# Side-chain substitutions in a minibinder against a SapC family protein

The target was a SapC family protein from Alteromonas, possibly a single domain of it: MSSYTPLDSQAHRNLRIKVDKNFGHSAEFNLVSLGFNEIASIAGCMPIVVTANDTNHSHTLAAVVGWPEFGNVYCSDTEWMGHAVPLSSQSYPFNYAVEQDKLTVLFDEDSPLVSNNSSEGASALFASDGSPSASLKQYQSMLSNLASGSQQASAFIQL

The starting design was a minibinder of 94 residues: SSRRIEFLIVAPRGIRRFLRQLINKLKYNNLTIDEVFEDYSDFFDDDFDDDDDVERFREVLEALRDDDDDDEDLEARIFELAFLLIERLLDKSS

Here is the predicted structure of the unmutated complex.
Amino acid sequence: MSSYTPLDSQAHRNLRIKVDKNFGHSAEFNLVSLGFNEIASIAGCMPIVVTANDTNHSHTLAAVVGWPEFGNVYCSDTEWMGHAVPLSSQSYPFNYAVEQDKLTVLFDEDSPLVSNNSSEGASALFASDGSPSASLKQYQSMLSNLASGSQQASAFIQL
Amino acid sequence: SSRRIEFLIVAPRGIRRFLRQLINKLKYNNLTIDEVFEDYSDFFDDDFDDDDDVERFREVLEALRDDDDDDEDLEARIFELAFLLIERLLDKSS
């Protein structure tokens, strides 16, 4: 379902992103990764667990959002049923890759949130001069926070 | 190669809200609490205390479904069950 590609200011100049109301891309998840700085805001809404990856013995924080038979219990057809939304769910359709200590923004070009027209509720990612819009700057900030928050969570768990 | 839960960061309100959303999903899908537990029965049925724990968990879900106003007792029981859930989930790692 996902086809992540690097975001490019020339190729995607006219790209717009719709407002995500229900975070439906997460509908089948039981766990969603959390950054360290999200613990306080998420803890009152959903359980938080430490998970271990047996491949590299790494540890991560995750929110318990679902049950095997139901998938995500906060996700409905029209809205999110919690007062807090994990940052990784909010950053969709964007993701990131780190290469040589530089963060590259990726996006899911098959996402239903992606638009090429000026429909109502869709925000432009680039200004007319090709610079990042306020909306894109917010996504870039989210992705930077996800990267650092994941690293901080791993360091915290090691203590 | 699997991801496993090692422990739960205990916040009773977060666990309570998760259980309420689970109950809402039961209602939406016309499922009973017993049908949910079939996938978890092996998890809870390894010894004698598992049967008592399943029954206490069912009682908590029923209290949440019935909107019981005794929040102090309910939160204490949820907190106790969260501890048991952590213990059972981590027990599979041995």
């Amino acid at each position: 379902m996902s086809s992540y590609t690097p975001l490019d200011s020339q190729a995607h100049r006219n790209l717009r992103i719709k407002v995500d109301k229900n975070f439906g891309h997460s509908a089948e998840f039981n766990l969603v990764s959390l950054g360290f700085n999200e613990i306080a805001s998420i803890a009152g809404c959903m359980p938080i667990v430490v998970t271990a990856n047996d491949t590299n013995h790494s540890h991560t924080l995750a929110a318990v959002v679902g049950w095997p038979e139901f998938g995500n219990v906060y996700c409905s057809d029209t809205e999110w049923m919690g007062h807090a939304v994990p940052l990784s769910s909010q950053s969709y359709p964007f993701n990131y890759a780190v290469e040589q200590d530089k963060l590259t923004v990726l996006f899911d070009e098959d996402s239903p949130l992606v638009s090429n027209n000026s429909s109502e509720g869709a925000s432009a990612l680039f200004a007319s001069d090709g610079s990042p819009s306020a909306s894109l700057k917010q996504y870039q900030s989210m992705l930077s926070n996800l990267a650092s928050g994941s690293q901080q969570a791993s360091a915290f768990i090691q203590l | 190669s699997s991801r496993r839960i090692e422990f739960l960061i205990v916040a009773p309100r977060g666990i309570r809200r998760f259980l309420r959303q689970l109950i809402n999903k039961l209602k939406y899908n016309n499922l009973t609490i017993d049908e949910v537990f079939e996938d978890y029965s092996d998890f809870f049925d390894d010894d004698f205390d598992d049967d008592d724990d399943v029954e206490r968990f069912r009682e908590v879900l029923e209290a949440l479904r019935d909107d019981d106003d005794d929040d102090e007792d309910l939160e204490a029981r949820i907190f106790e069950l969260a501890f048991l859930l952590i213990e059972r989930l981590l027990d599979k790692s041995s």

The structures and binding effects described here come from computation, not from laboratory measurement.

The binder's strand made backbone hydrogen bonds with Ile48, Val50 and Ala52 of the target. Its first helix ran from target Ala43 and Pro47 across a loop bearing Trp67, Phe70, Val73 and Tyr74, and its second helix also reached Trp67.

Each mutant carried one substitution and was compared with the parent sequence, meaning the best design up to that point. Substituted residues always belong to the binder.

## Lysine in place of Glu6

With lysine in place of Glu6, the mutant was predicted to bind about as well as the starting design. This strand residue lost its hydrogen bond to target His59, but kept its backbone bond to Val50 and packed against Val50 and Ala52. Tolerance of a charge reversal suggested that the acid mattered little. The parent sequence was unchanged.

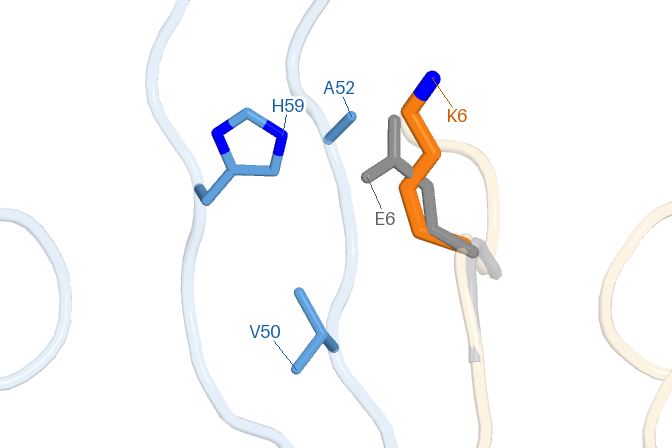
Lysine (orange) in place of Glu6 (gray), with target Val50, Ala52 and His59 (blue). These views use one predicted model apiece and draw its polar contacts as dashes; the description keeps to bonds found in a majority of the models.

## Threonine in place of Leu8

Threonine in place of Leu8 left predicted binding essentially unchanged. The leucine had only grazed target Pro47, Ile48 and Val49, whereas threonine rested against Val49. Its branched side chain generally suits a strand, but the new contact brought no evident benefit, and leucine stayed.

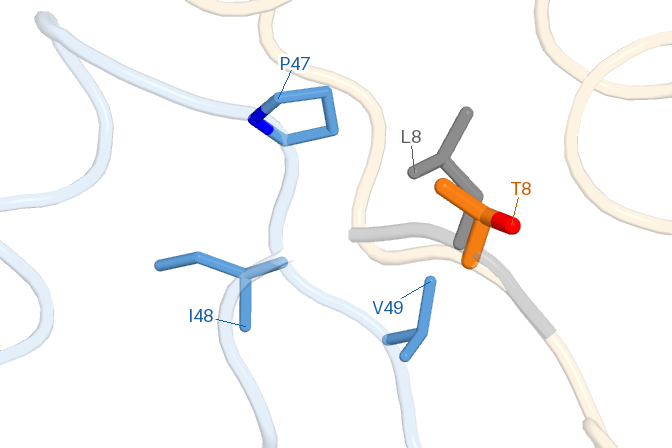
Threonine in place of Leu8, beside target Pro47, Ile48 and Val49.

## Phenylalanine in place of Val36

Phenylalanine in place of Val36 was predicted to boost binding. Both residues packed against target Trp67 from the second helix, but an aromatic ring probably covered the tryptophan more fully than valine could. Elsewhere, binder Asp39 no longer lay near the like charge of target Glu69, which may also have helped. This mutant became the parent sequence.

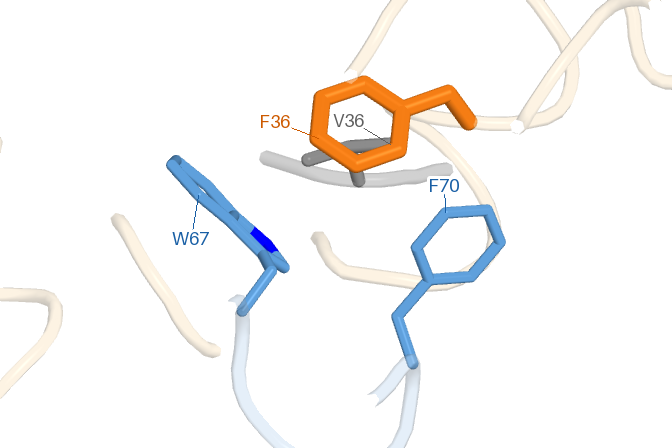
Phenylalanine in place of Val36, with target Trp67 and Phe70.

## Glutamine in place of Leu26

The mutant with glutamine in place of Leu26 was predicted to bind worse. Leucine, in the first helix, had lain against target Phe70, while glutamine found no lasting partner on the target. A polar amide is costly to withdraw from water and was probably a poor match for the ring. Leucine was retained.

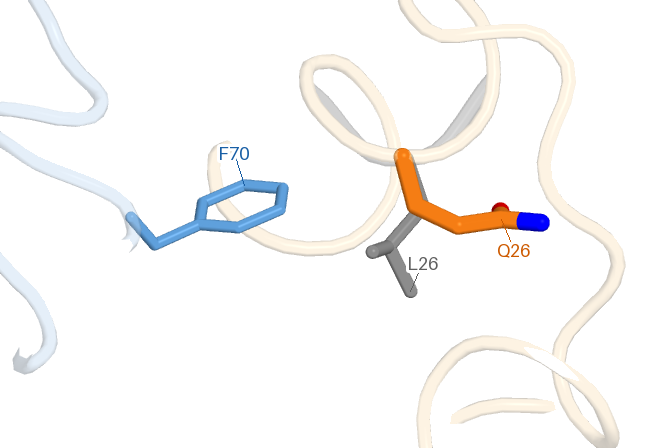
Glutamine in place of Leu26, near target Phe70.

## Arginine in place of Lys25

Arginine in place of Lys25 made little difference to predicted binding. Lysine had packed against target Phe70 and Val73 and hydrogen-bonded to the backbone of Cys75. Arginine kept these contacts and added bonds to the backbones of Phe70 and Asn72. Such bonds compete with water, which may explain the lack of gain. The substitution was not adopted.

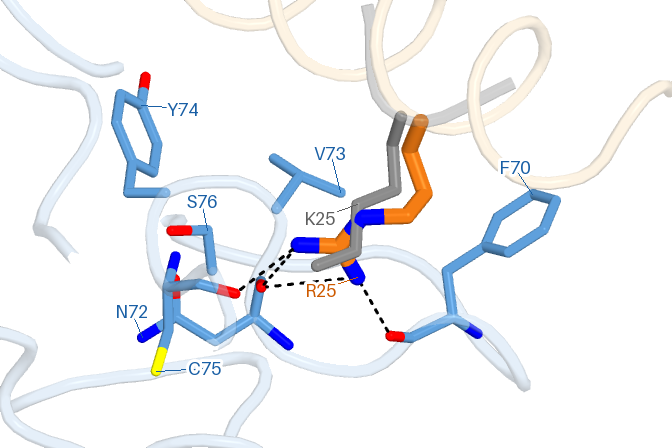
Arginine in place of Lys25, with target Phe70 and the stretch from Asn72 to Ser76.

## Isoleucine in place of Leu89

With isoleucine in place of Leu89, the binder was predicted to bind more tightly. From the fourth helix, leucine had touched target Trp67 and Pro68; isoleucine kept both and also reached Val64. Because the two are isomers, the advantage probably lay in shape, with the branch nearer the backbone fitting this nonpolar surface better. Ile89 joined Phe36 in the parent sequence.

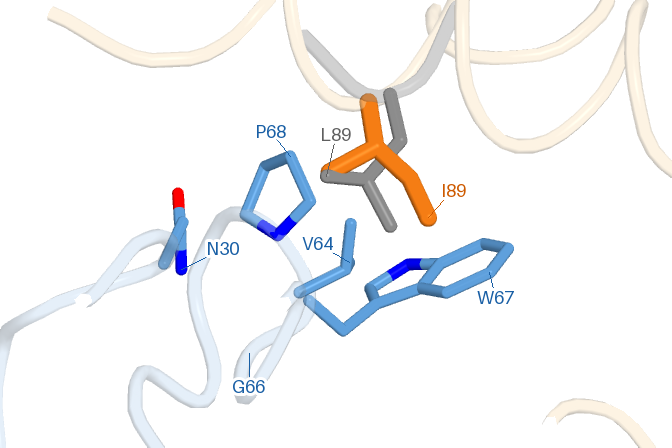
Isoleucine in place of Leu89, with target Asn30, Val64, Gly66, Trp67 and Pro68.

## Asparagine in place of Phe43

The mutant with asparagine in place of Phe43 was predicted to bind much like the parent sequence. This loop phenylalanine had packed against target Trp67 and Pro68, whereas asparagine merely brushed Glu69. The contacts did not explain why the ring could be spared. Phenylalanine remained.

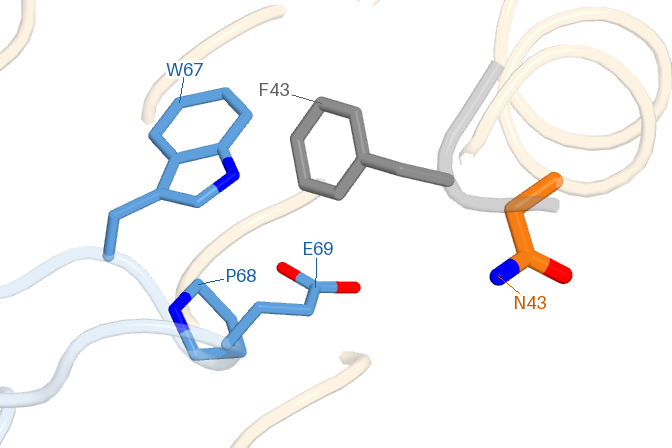
Asparagine in place of Phe43, near target Trp67, Pro68 and Glu69.

## Arginine in place of Phe36

Arginine in place of Phe36 was predicted to diminish binding sharply. In the current parent sequence the phenylalanine lay against both Trp67 and Phe70 of the target, and arginine held on to neither. Its charged tip was presumably ill suited to this hydrophobic patch. Taken with the valine result, this pointed to a need for nonpolar bulk, and Phe36 was kept.

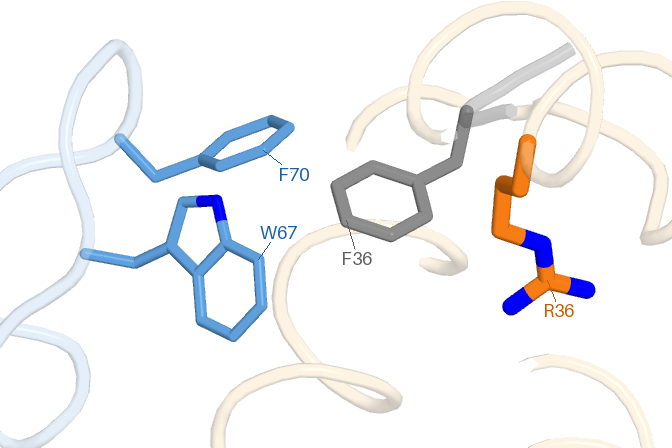
Arginine in place of Phe36, with target Trp67 and Phe70.

## Asparagine in place of Ile89

With asparagine in place of Ile89, the mutant was predicted to bind more weakly. Asparagine still touched target Trp67 but lost Val64 and Pro68, and binder Phe36 also lost its contact with Trp67. A small polar side chain apparently could not complete this nonpolar cluster. Isoleucine stayed.

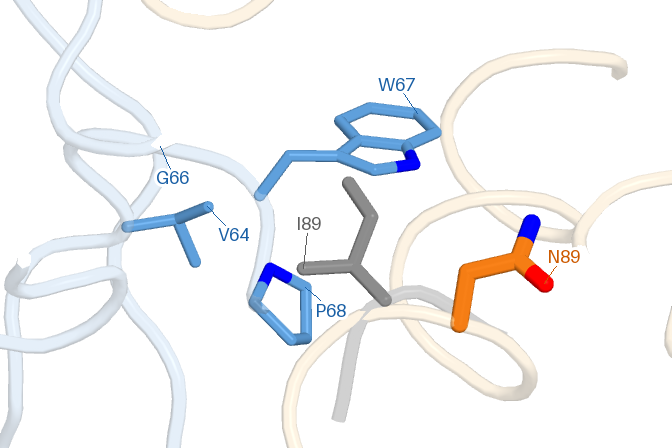
Asparagine in place of Ile89, with target Val64, Gly66, Trp67 and Pro68.

## Methionine in place of Leu26

The mutant carrying methionine in place of Leu26 was predicted to bind better. Like leucine, methionine packed against target Phe70. Nearby, binder Leu22 gained a contact with target Val73, and binder Lys25 moved its hydrogen bond from the backbone of target Cys75 to that of Asn72. Methionine is flexible like glutamine but nonpolar like leucine, so it may have let the helix settle while still covering the ring. Met26 entered the parent sequence.

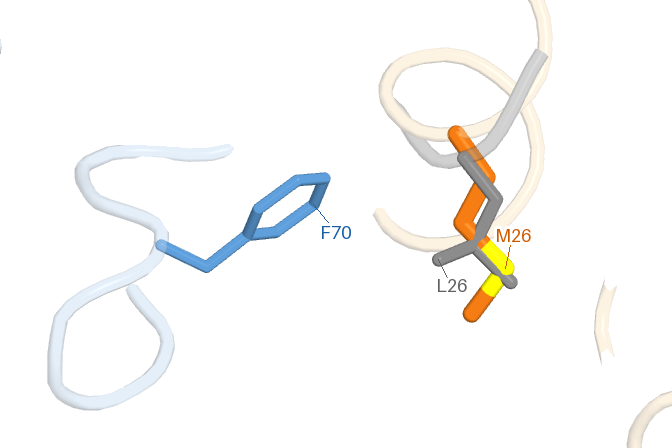
Methionine in place of Leu26, beside target Phe70.

## Histidine in place of Leu90

Histidine in place of Leu90 was predicted to diminish binding. Leucine, in the fourth helix, had packed against Leu31 and Thr51 of the target, and histidine kept only the first of these. The polar ring was probably a less suitable cover for this surface. The parent sequence kept its leucine.

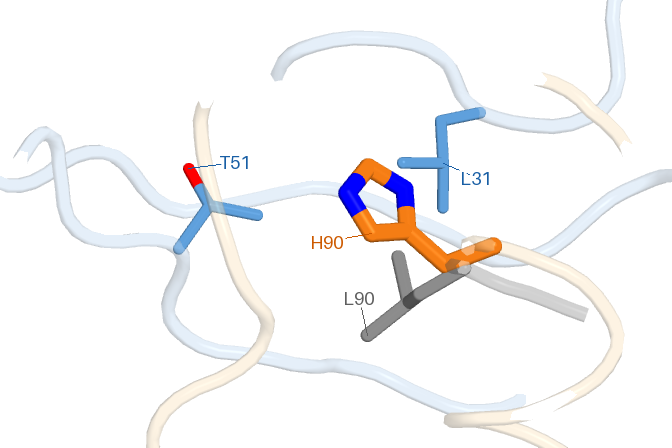
Histidine in place of Leu90, with target Leu31 and Thr51.

## Serine in place of Glu6

Serine in place of Glu6 had no appreciable effect on predicted binding. Glutamate had packed against target Val50, Ala52 and His59 and made a backbone bond to Val50; serine was left with only glancing contacts. As with lysine, the result suggested that little depended on this side chain. Glutamate was retained.

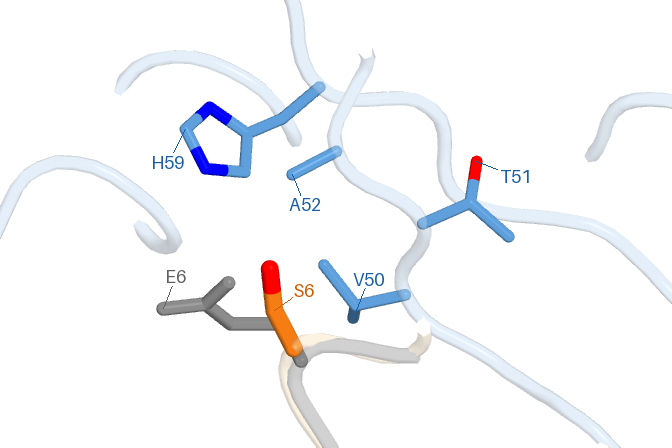
Serine in place of Glu6, near target Val50, Thr51, Ala52 and His59.

## Leucine in place of Ile89

With leucine in place of Ile89, restoring the original residue, the mutant was predicted to bind far worse. Leucine kept target Trp67 and Pro68 but touched Gly66 instead of Val64. Several contacts gained with Met26 also vanished, including that of binder Leu22 with target Val73. Both leucine and asparagine had now missed Val64, supporting its importance, although the contacts did not fully explain so large a drop. Ile89 was kept.

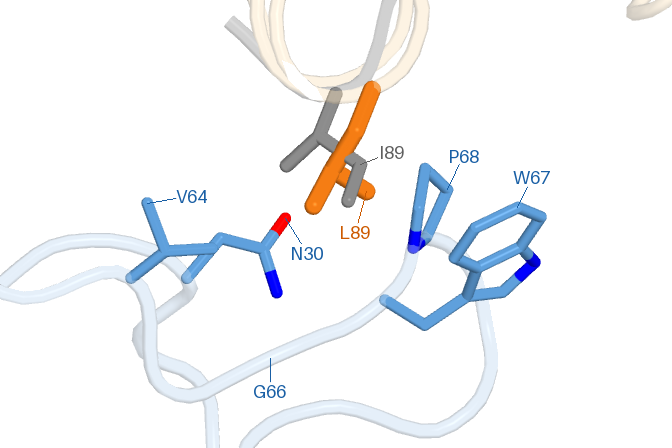
Leucine in place of Ile89, with target Asn30, Val64, Gly66, Trp67 and Pro68.

## Phenylalanine in place of Leu90

The mutant with phenylalanine in place of Leu90 was predicted to bind about as tightly as the parent sequence. Phenylalanine preserved the packing against target Leu31 and Thr51. Since a ring could fit here, the earlier loss with histidine more likely reflected polarity than size. With no gain, leucine remained.

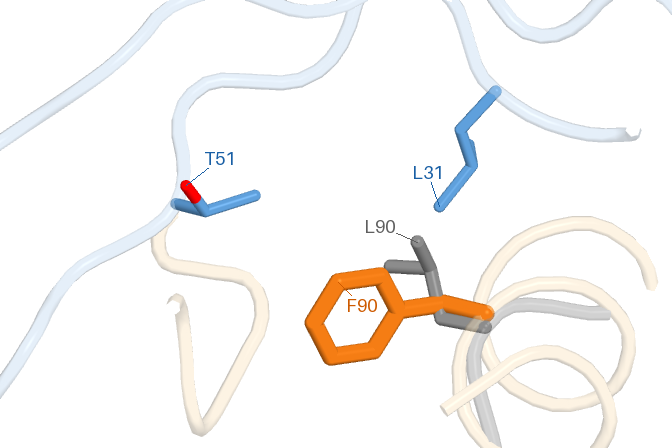
Phenylalanine in place of Leu90, with target Leu31 and Thr51.

## Lysine in place of Arg13

Predicted binding held steady with lysine in place of Arg13. Both residues, in the first helix, only skimmed target Gly44. The exchange conserved the charge at the rim of the interface, where little was probably at stake, and it was not carried forward.

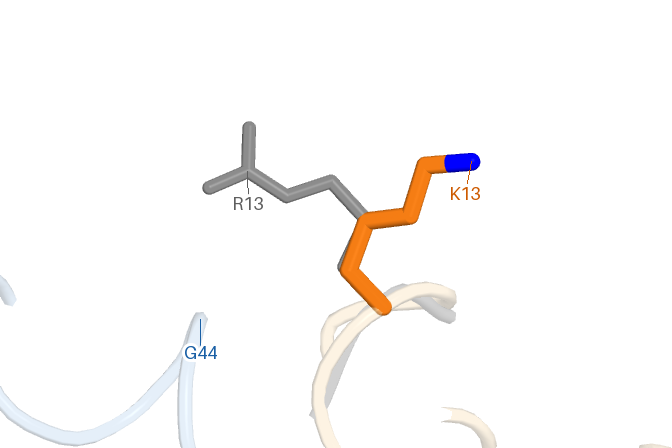
Lysine in place of Arg13, near target Gly44.

## What the predictions favor for this target

The best design combined Met26, Phe36 and Ile89. It was predicted to bind far better than the starting design, and its interface was modelled with confidence.

Its sequence was: SSRRIEFLIVAPRGIRRFLRQLINKMKYNNLTIDEFFEDYSDFFDDDFDDDDDVERFREVLEALRDDDDDDEDLEARIFELAFLLIERILDKSS

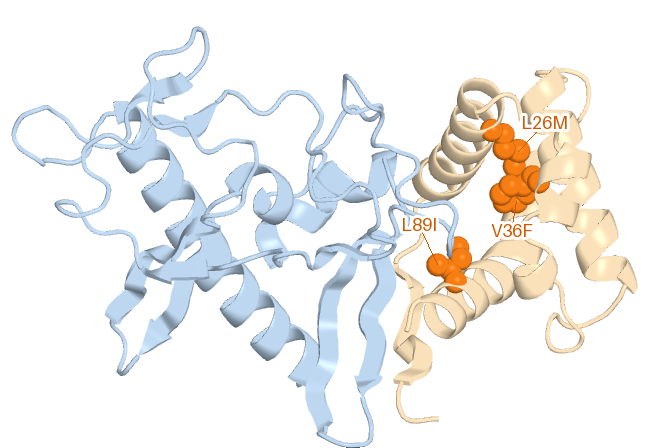
The final complex, with the target in pale blue, the binder in pale orange and the side chains that differ from the start as orange spheres.

The predictions favored close nonpolar packing around the target's Val64, Trp67, Pro68 and Phe70. In the binder, this meant an aromatic ring at position 36 against Trp67 and Phe70, methionine at 26 against Phe70, and isoleucine at 89 reaching Val64. Position 90 accepted either leucine or phenylalanine against target Leu31 and Thr51.

The modelled interface also rested on the strand's backbone bonds to target Ile48, Val50 and Ala52, and on binder Phe18 and Leu22 against target Trp67 and Val73. These two side chains were never varied, so their contribution was inferred from structure alone. Binder positions 6, 8, 13, 25 and 43 tolerated the substitutions tried without benefiting from them.

The predictions argued against polar or charged side chains at binder positions 26, 36, 89 and 90, and against leucine at 89, where the shape of a hydrophobic residue appeared to count as well as its chemistry.